A lysine sits in a loop just past a short helix of the target, a histidine kinase from Verrucomicrobiota, offering a binder both a positive charge and a long aliphatic stem. In the starting antibody Fv, the heavy chain meets this lysine, while the light chain lies across the short helix and a second helix near the target's C-terminus. All structures and binding effects described here are computed predictions, not measurements.

Target sequence: MKVSVSQLLAEKKPQIFSIHAQASVMEAVKEMNERRIGSLLIIDDGKLVGIFTERDVLCRVVVLGISAESTTVGEVMSKNIDTFHPDVTIDSAMAHMTETRHRHVPVVEGDEILGLVSIGDITRYLSRNAENEARNLLNYFTGTYHDS

Starting design: VH: DVQLQESGPSLVKPSQTLSLTCSVTGDSITNDYWSWIRKFPGNRLEYMGFVNPNGITVYNPSLKSRISITRDTSKNQYYLDLNSVTTEDTATYYCANYGLDYWGQGTLVTVSA VL: DIVLTQSPATLSVTPGNSVSLSCRASQSVGSLLHWYQQKSHESPRLLIKYADELMSGIPSRFSGSGSGTDFTLSINSVETEDFGMYFCQQPNVRRTTFGGGTKLEIK

Residues are numbered sequentially along each chain, not by an antibody scheme. Each trial modifies the template, the best design up to that point.

## Trial 1: Light-chain proline 91

Light-chain P91T is predicted to weaken binding sharply. In the template, this CDR-L3 proline rests against target Ala10 and Glu11 on the short helix, whereas the threonine variant has no reliable docked position. The ring may both fit the helix surface and hold its own loop in shape.

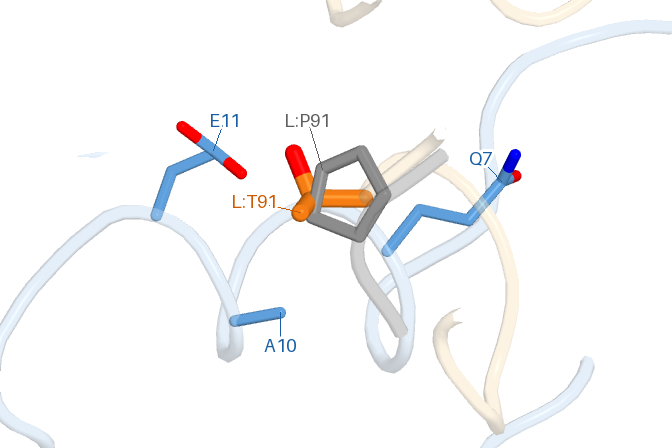
Light-chain P91T, overlaid on the template's pose near target Gln7, Ala10 and Glu11, with the old side chain gray, the new one orange and target residues blue. Throughout, dashed lines are the polar contacts of just the one model drawn; the text counts only contacts that most of the models share.

## Trial 2: An arginine in CDR-H2

Heavy-chain T57R ranks higher and becomes the template. Neither threonine nor arginine keeps a steady contact with the target, so the contacts do not explain the gain.

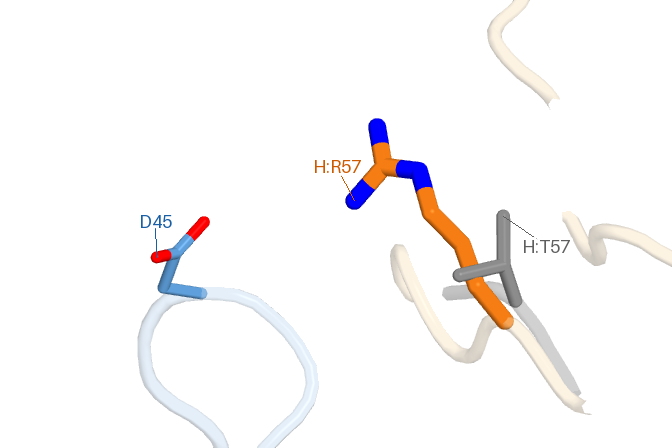
Heavy-chain T57R, shown with target Asp45.

## Trial 3: Changes in three loops

Heavy-chain N54F, combined with light-chain D52K, P91S and N92D, ranks far lower. The complex can no longer be modelled with confidence.

In the template, heavy-chain Asn54 touches target Ile16 and hydrogen-bonds to Ser18. On the light chain, Asp52 pairs with target Arg135, Pro91 meets target Ala10, and Asn92 hydrogen-bonds to target Ser6. A lysine facing an arginine and the missing proline are plausible liabilities, but no single change can be blamed.

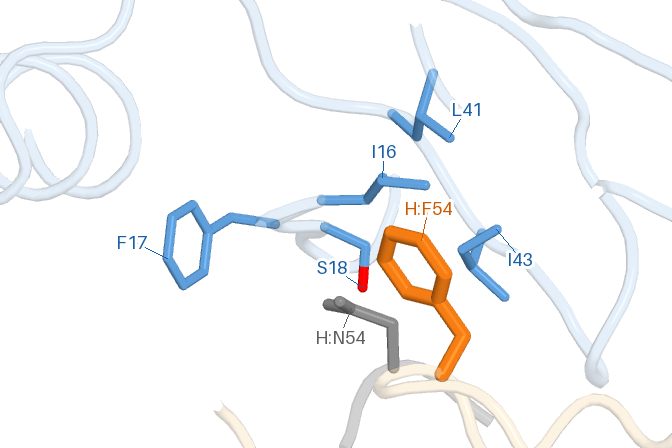
Heavy-chain N54F among target Ile16, Phe17, Ser18, Leu41 and Ile43.

## Trial 4: From acid to amide

Heavy-chain D32Q is predicted to weaken binding. This CDR-H1 aspartate forms a salt bridge with Lys13, the target's loop lysine, while neutral glutamine finds no lasting contact. Heavy-chain Tyr33 also loses its packing against that lysine. Light-chain Pro91 gains contact with target Glu11, apparently too little to compensate.

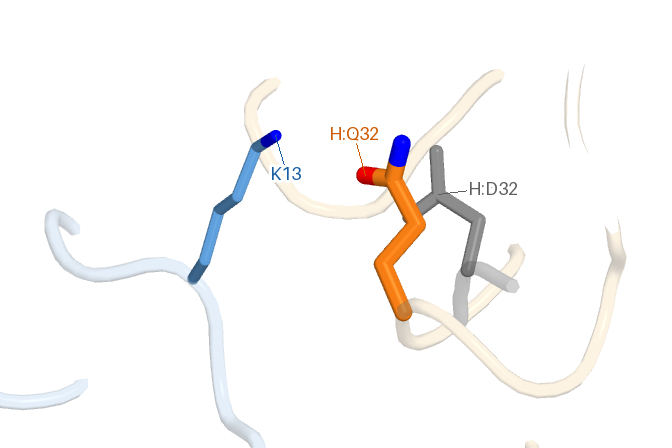
Heavy-chain D32Q beside target Lys13.

## Trial 5: Changes in four loops

Heavy-chain D32Y, N54A and Y98L, together with light-chain D52E, rank far below the template. No dependable binding arrangement emerges.

Heavy-chain Tyr98, in CDR-H3, normally hydrogen-bonds to the backbone of target Leu9 and lies against Ala10, Lys12 and Lys13. Leucine has neither its hydroxyl nor its broad ring. The other changes remove partners of target Lys13 and Ser18 and lengthen the acid facing Arg135, so the cost may be shared.

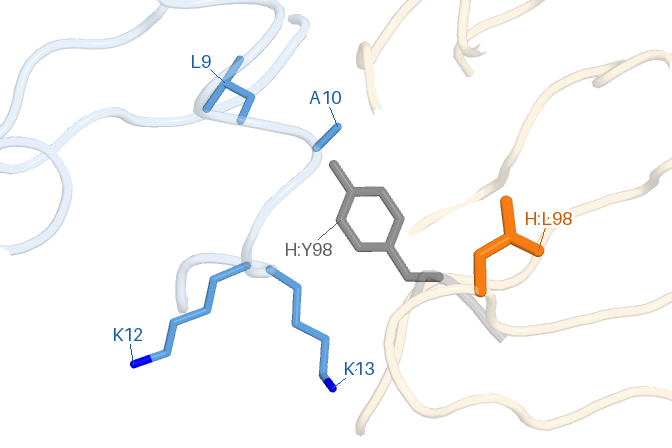
Heavy-chain Y98L, overlaid on the template's pose near target Leu9, Ala10, Lys12 and Lys13.

## Trial 6: Light-chain leucine 32

With light-chain L32E, predicted binding is much weaker. The CDR-L1 leucine spans both target helices, touching Gln7, Glu11 and Tyr125, and the variant cannot be docked convincingly. Glutamate would probably bury a negative charge next to that of target Glu11.

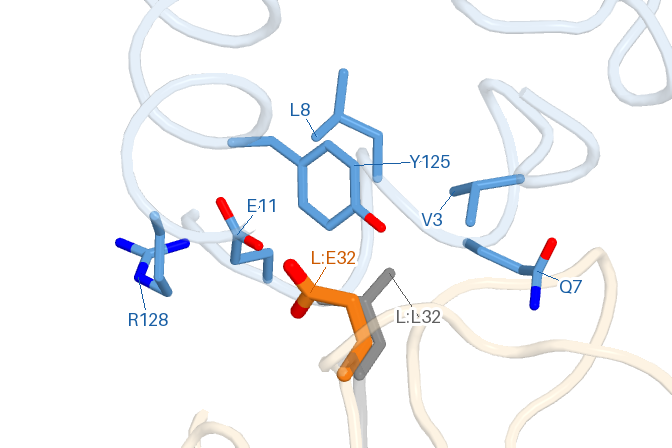
Light-chain L32E, overlaid on the template's pose among target residues including Gln7, Glu11 and Tyr125.

## Trial 7: An aspartate in CDR-L3

Light-chain P91D ranks far lower. Proline's contact with target Ala10 gives way to an uncertain complex. Repulsion from target Glu11 could contribute, but neutral threonine also fares badly here, making loss of the ring the simpler inference.

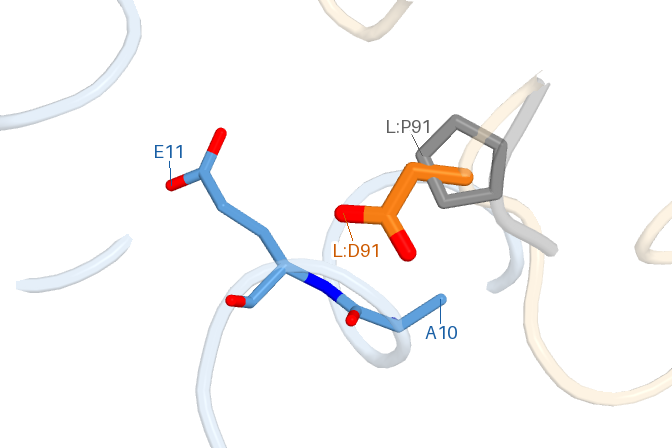
Light-chain P91D, overlaid on the template's pose beside target Ala10 and Glu11.

## Trial 8: An extra methyl group

Light-chain S31T leaves predicted binding about the same and is not kept. Serine only grazes target Tyr125, Asn129 and Asn132 in this comparison. Threonine sits against both asparagines and hydrogen-bonds through its backbone to the tyrosine. Closer contact does not automatically raise a design's rank.

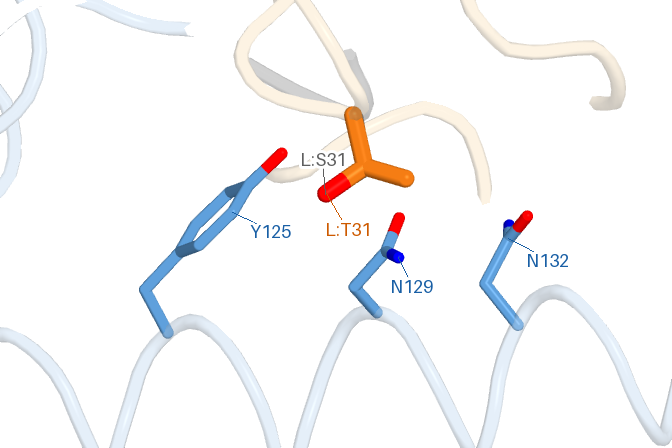
Light-chain S31T facing target Tyr125, Asn129 and Asn132.

## Trial 9: Light-chain glycine 30

Light-chain G30K is predicted to weaken binding greatly. Where this CDR-L1 glycine brushes target Val3, Tyr125 and Asn129, lysine presses against them and reaches Met1. Heavy-chain Ile56 also gains contact with target Ile43. These additions do not explain the drop, though loop strain or a partly buried charge might.

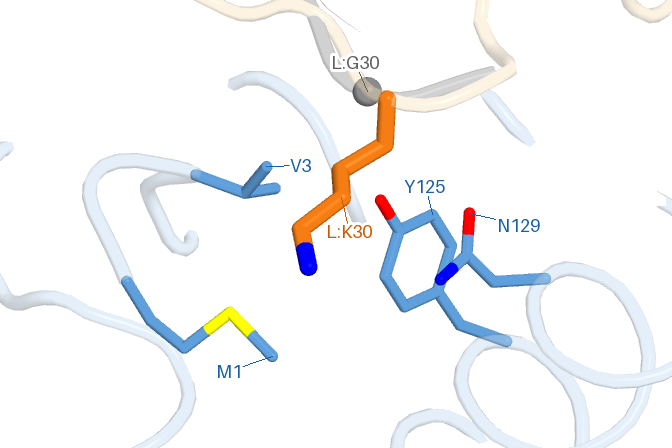
Light-chain G30K with target Met1, Val3, Tyr125 and Asn129.

## Trial 10: A histidine in CDR-L3

Light-chain N92H is predicted to strengthen binding and joins heavy-chain T57R in the template. Histidine stays against target Ser6 but gives up asparagine's hydrogen bond to it. Elsewhere, heavy-chain Ile56 gains packing with target Ile43, and heavy-chain Tyr98 with target Leu9. The benefit may come from how the whole interface settles.

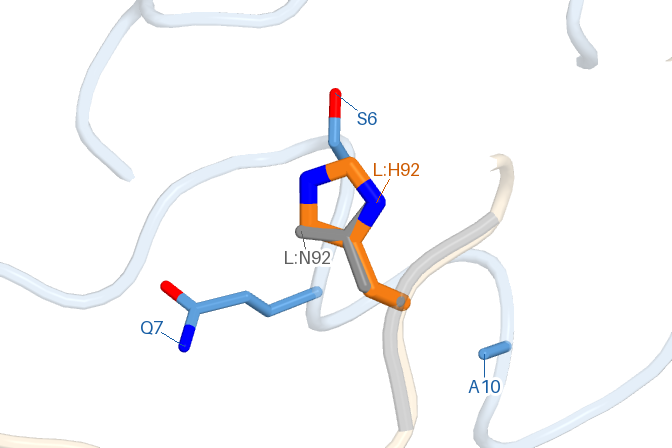
Light-chain N92H near target Ser6, Gln7 and Ala10.

## Trial 11: Three acids and an amide

Heavy-chain N31D, Y33D and P53E, along with light-chain S31N, rank higher, and all four enter the template.

Heavy-chain Tyr33 lies against target Lys13 and Pro14 and hydrogen-bonds to the proline's backbone. Its replacement keeps the lysine contact and forms a salt bridge there, while heavy-chain Asp32 loses its own. Heavy-chain Asp31 and Glu53 only skim the lysine, with position 31 giving up a backbone hydrogen bond to it. Light-chain Asn31 stays against target Asn132 and exchanges a backbone hydrogen bond to Tyr125 for packing against Tyr125 and Asn129.

An acidic patch around a lysine makes chemical sense, but this trial cannot divide the credit.

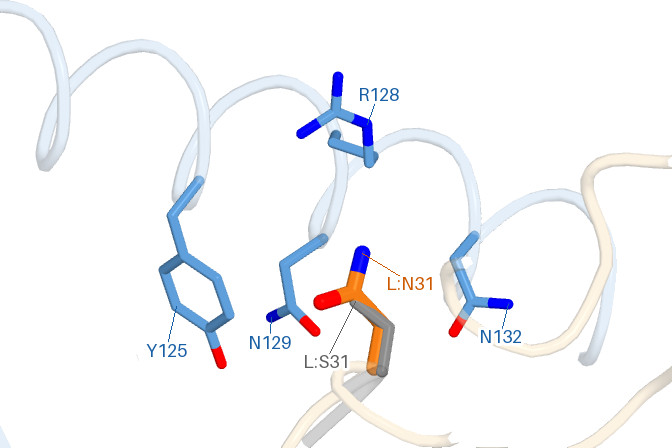
Light-chain S31N alongside target Tyr125, Arg128, Asn129 and Asn132.

## Trial 12: Heavy-chain position 33

The reversal, heavy-chain D33Y, ranks far lower. Tyrosine recovers its contacts with target Pro14 but cannot form the salt bridge to Lys13. Light-chain Asn31 also loses its packing with target Tyr125, and light-chain Gly66 its backbone hydrogen bond to target Asn132. This isolates position 33: in the current template aspartate is preferred, probably for its charge.

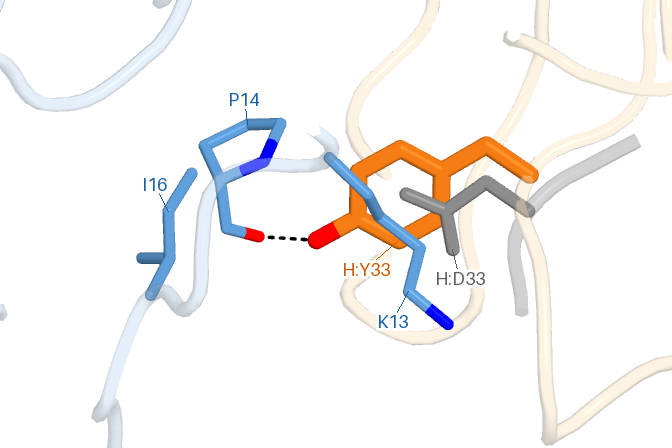
Heavy-chain D33Y with target Lys13, Pro14 and Ile16.

## Trial 13: Light-chain arginine 94

A large predicted weakening of binding follows light-chain R94G. This CDR-L3 arginine pairs with target Glu109 and leans on Leu114, both in strands. Glycine can do neither and may loosen the loop, and the variant has no trustworthy placement on the target.

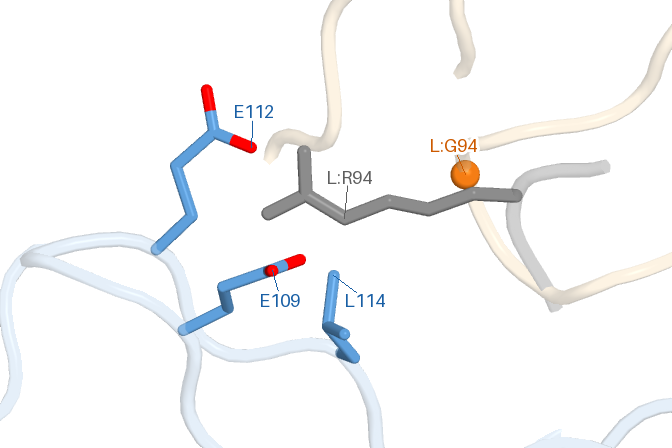
Light-chain R94G near target Glu109, Glu112 and Leu114.

## Trial 14: Light-chain tyrosine 50

Light-chain Y50R ranks about level with the template, which keeps its tyrosine. That CDR-L2 residue hydrogen-bonds to target Glu11 and lies against Glu11 and Arg128. Arginine substitutes a salt bridge to Glu11, while light-chain Asn31 loses packing with target Tyr125 and light-chain Gly66 its bond to target Asn132. Gains and losses appear to cancel.

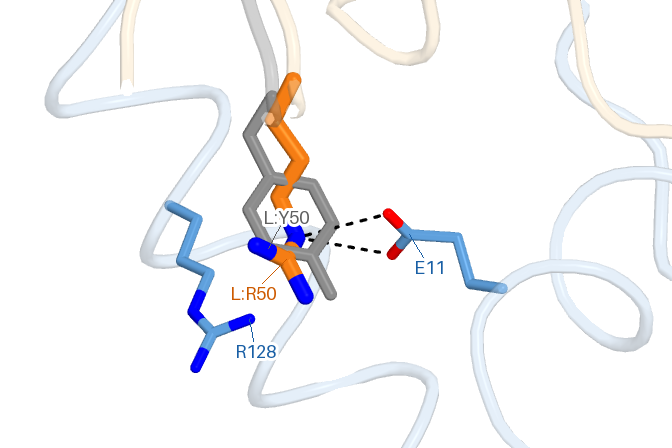
Light-chain Y50R with target Glu11 and Arg128.

## Trial 15: An isomer in CDR-H2

Heavy-chain I56L is predicted to weaken binding substantially. Isoleucine touches target Ile43 and Ile113, but leucine retains only the latter. Heavy-chain Asn54 loses its packing with target Ile16 and its bond to Ser18, and heavy-chain Asp33 loses its salt bridge, although heavy-chain Phe50 gains contact with target Pro14. Moving one branch point seems to shift how the heavy chain sits.

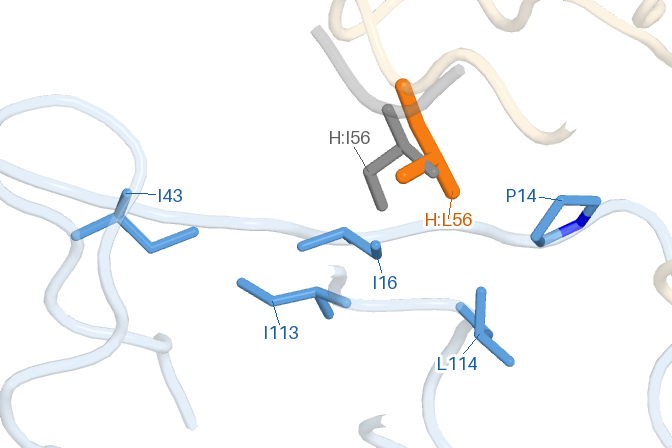
Heavy-chain I56L among target Pro14, Ile16, Ile43, Ile113 and Leu114.

## The best design

The template from trial 11 is the best overall, carrying heavy-chain N31D, Y33D, P53E and T57R with light-chain S31N and N92H. It ranks far above the start, and its interface is predicted with moderate confidence.

Final design: VH: DVQLQESGPSLVKPSQTLSLTCSVTGDSITDDDWSWIRKFPGNRLEYMGFVNENGIRVYNPSLKSRISITRDTSKNQYYLDLNSVTTEDTATYYCANYGLDYWGQGTLVTVSA VL: DIVLTQSPATLSVTPGNSVSLSCRASQSVGNLLHWYQQKSHESPRLLIKYADELMSGIPSRFSGSGSGTDFTLSINSVETEDFGMYFCQQPHVRRTTFGGGTKLEIK

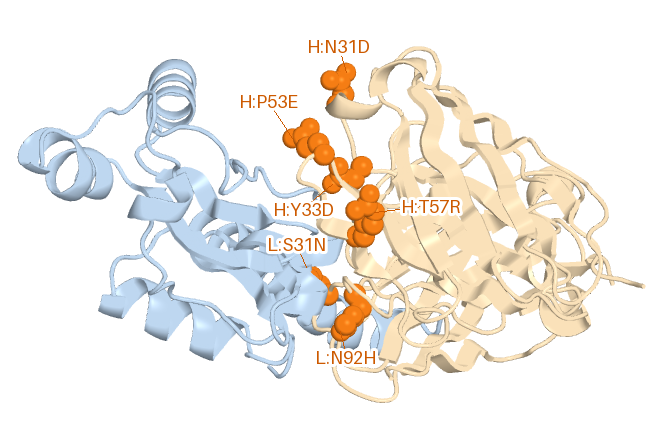
The final complex, with the target pale blue, the binder pale orange and side chains that differ from the start as orange spheres.

## What this target wants

On the heavy chain, the predictions favor an acidic partner for target Lys13, supplied by Asp33 in the final design, and beta-branched Ile56 against the target's strand isoleucines. Heavy-chain Asn54 and Tyr98 hydrogen-bond to the target backbone, though neither is tested alone.

On the light chain, they favor glycine at 30, nonpolar leucine at 32, proline at 91, histidine over asparagine at 92, and arginine at 94 facing target Glu109. Light-chain position 31 accepts small polar residues, and position 50 takes either tyrosine or arginine opposite target Glu11.

The changes to avoid, by these predictions, are lysine at light-chain 30, acids at light-chain 32 or 91, and any that leave target Lys13 or Glu109 without a charged partner.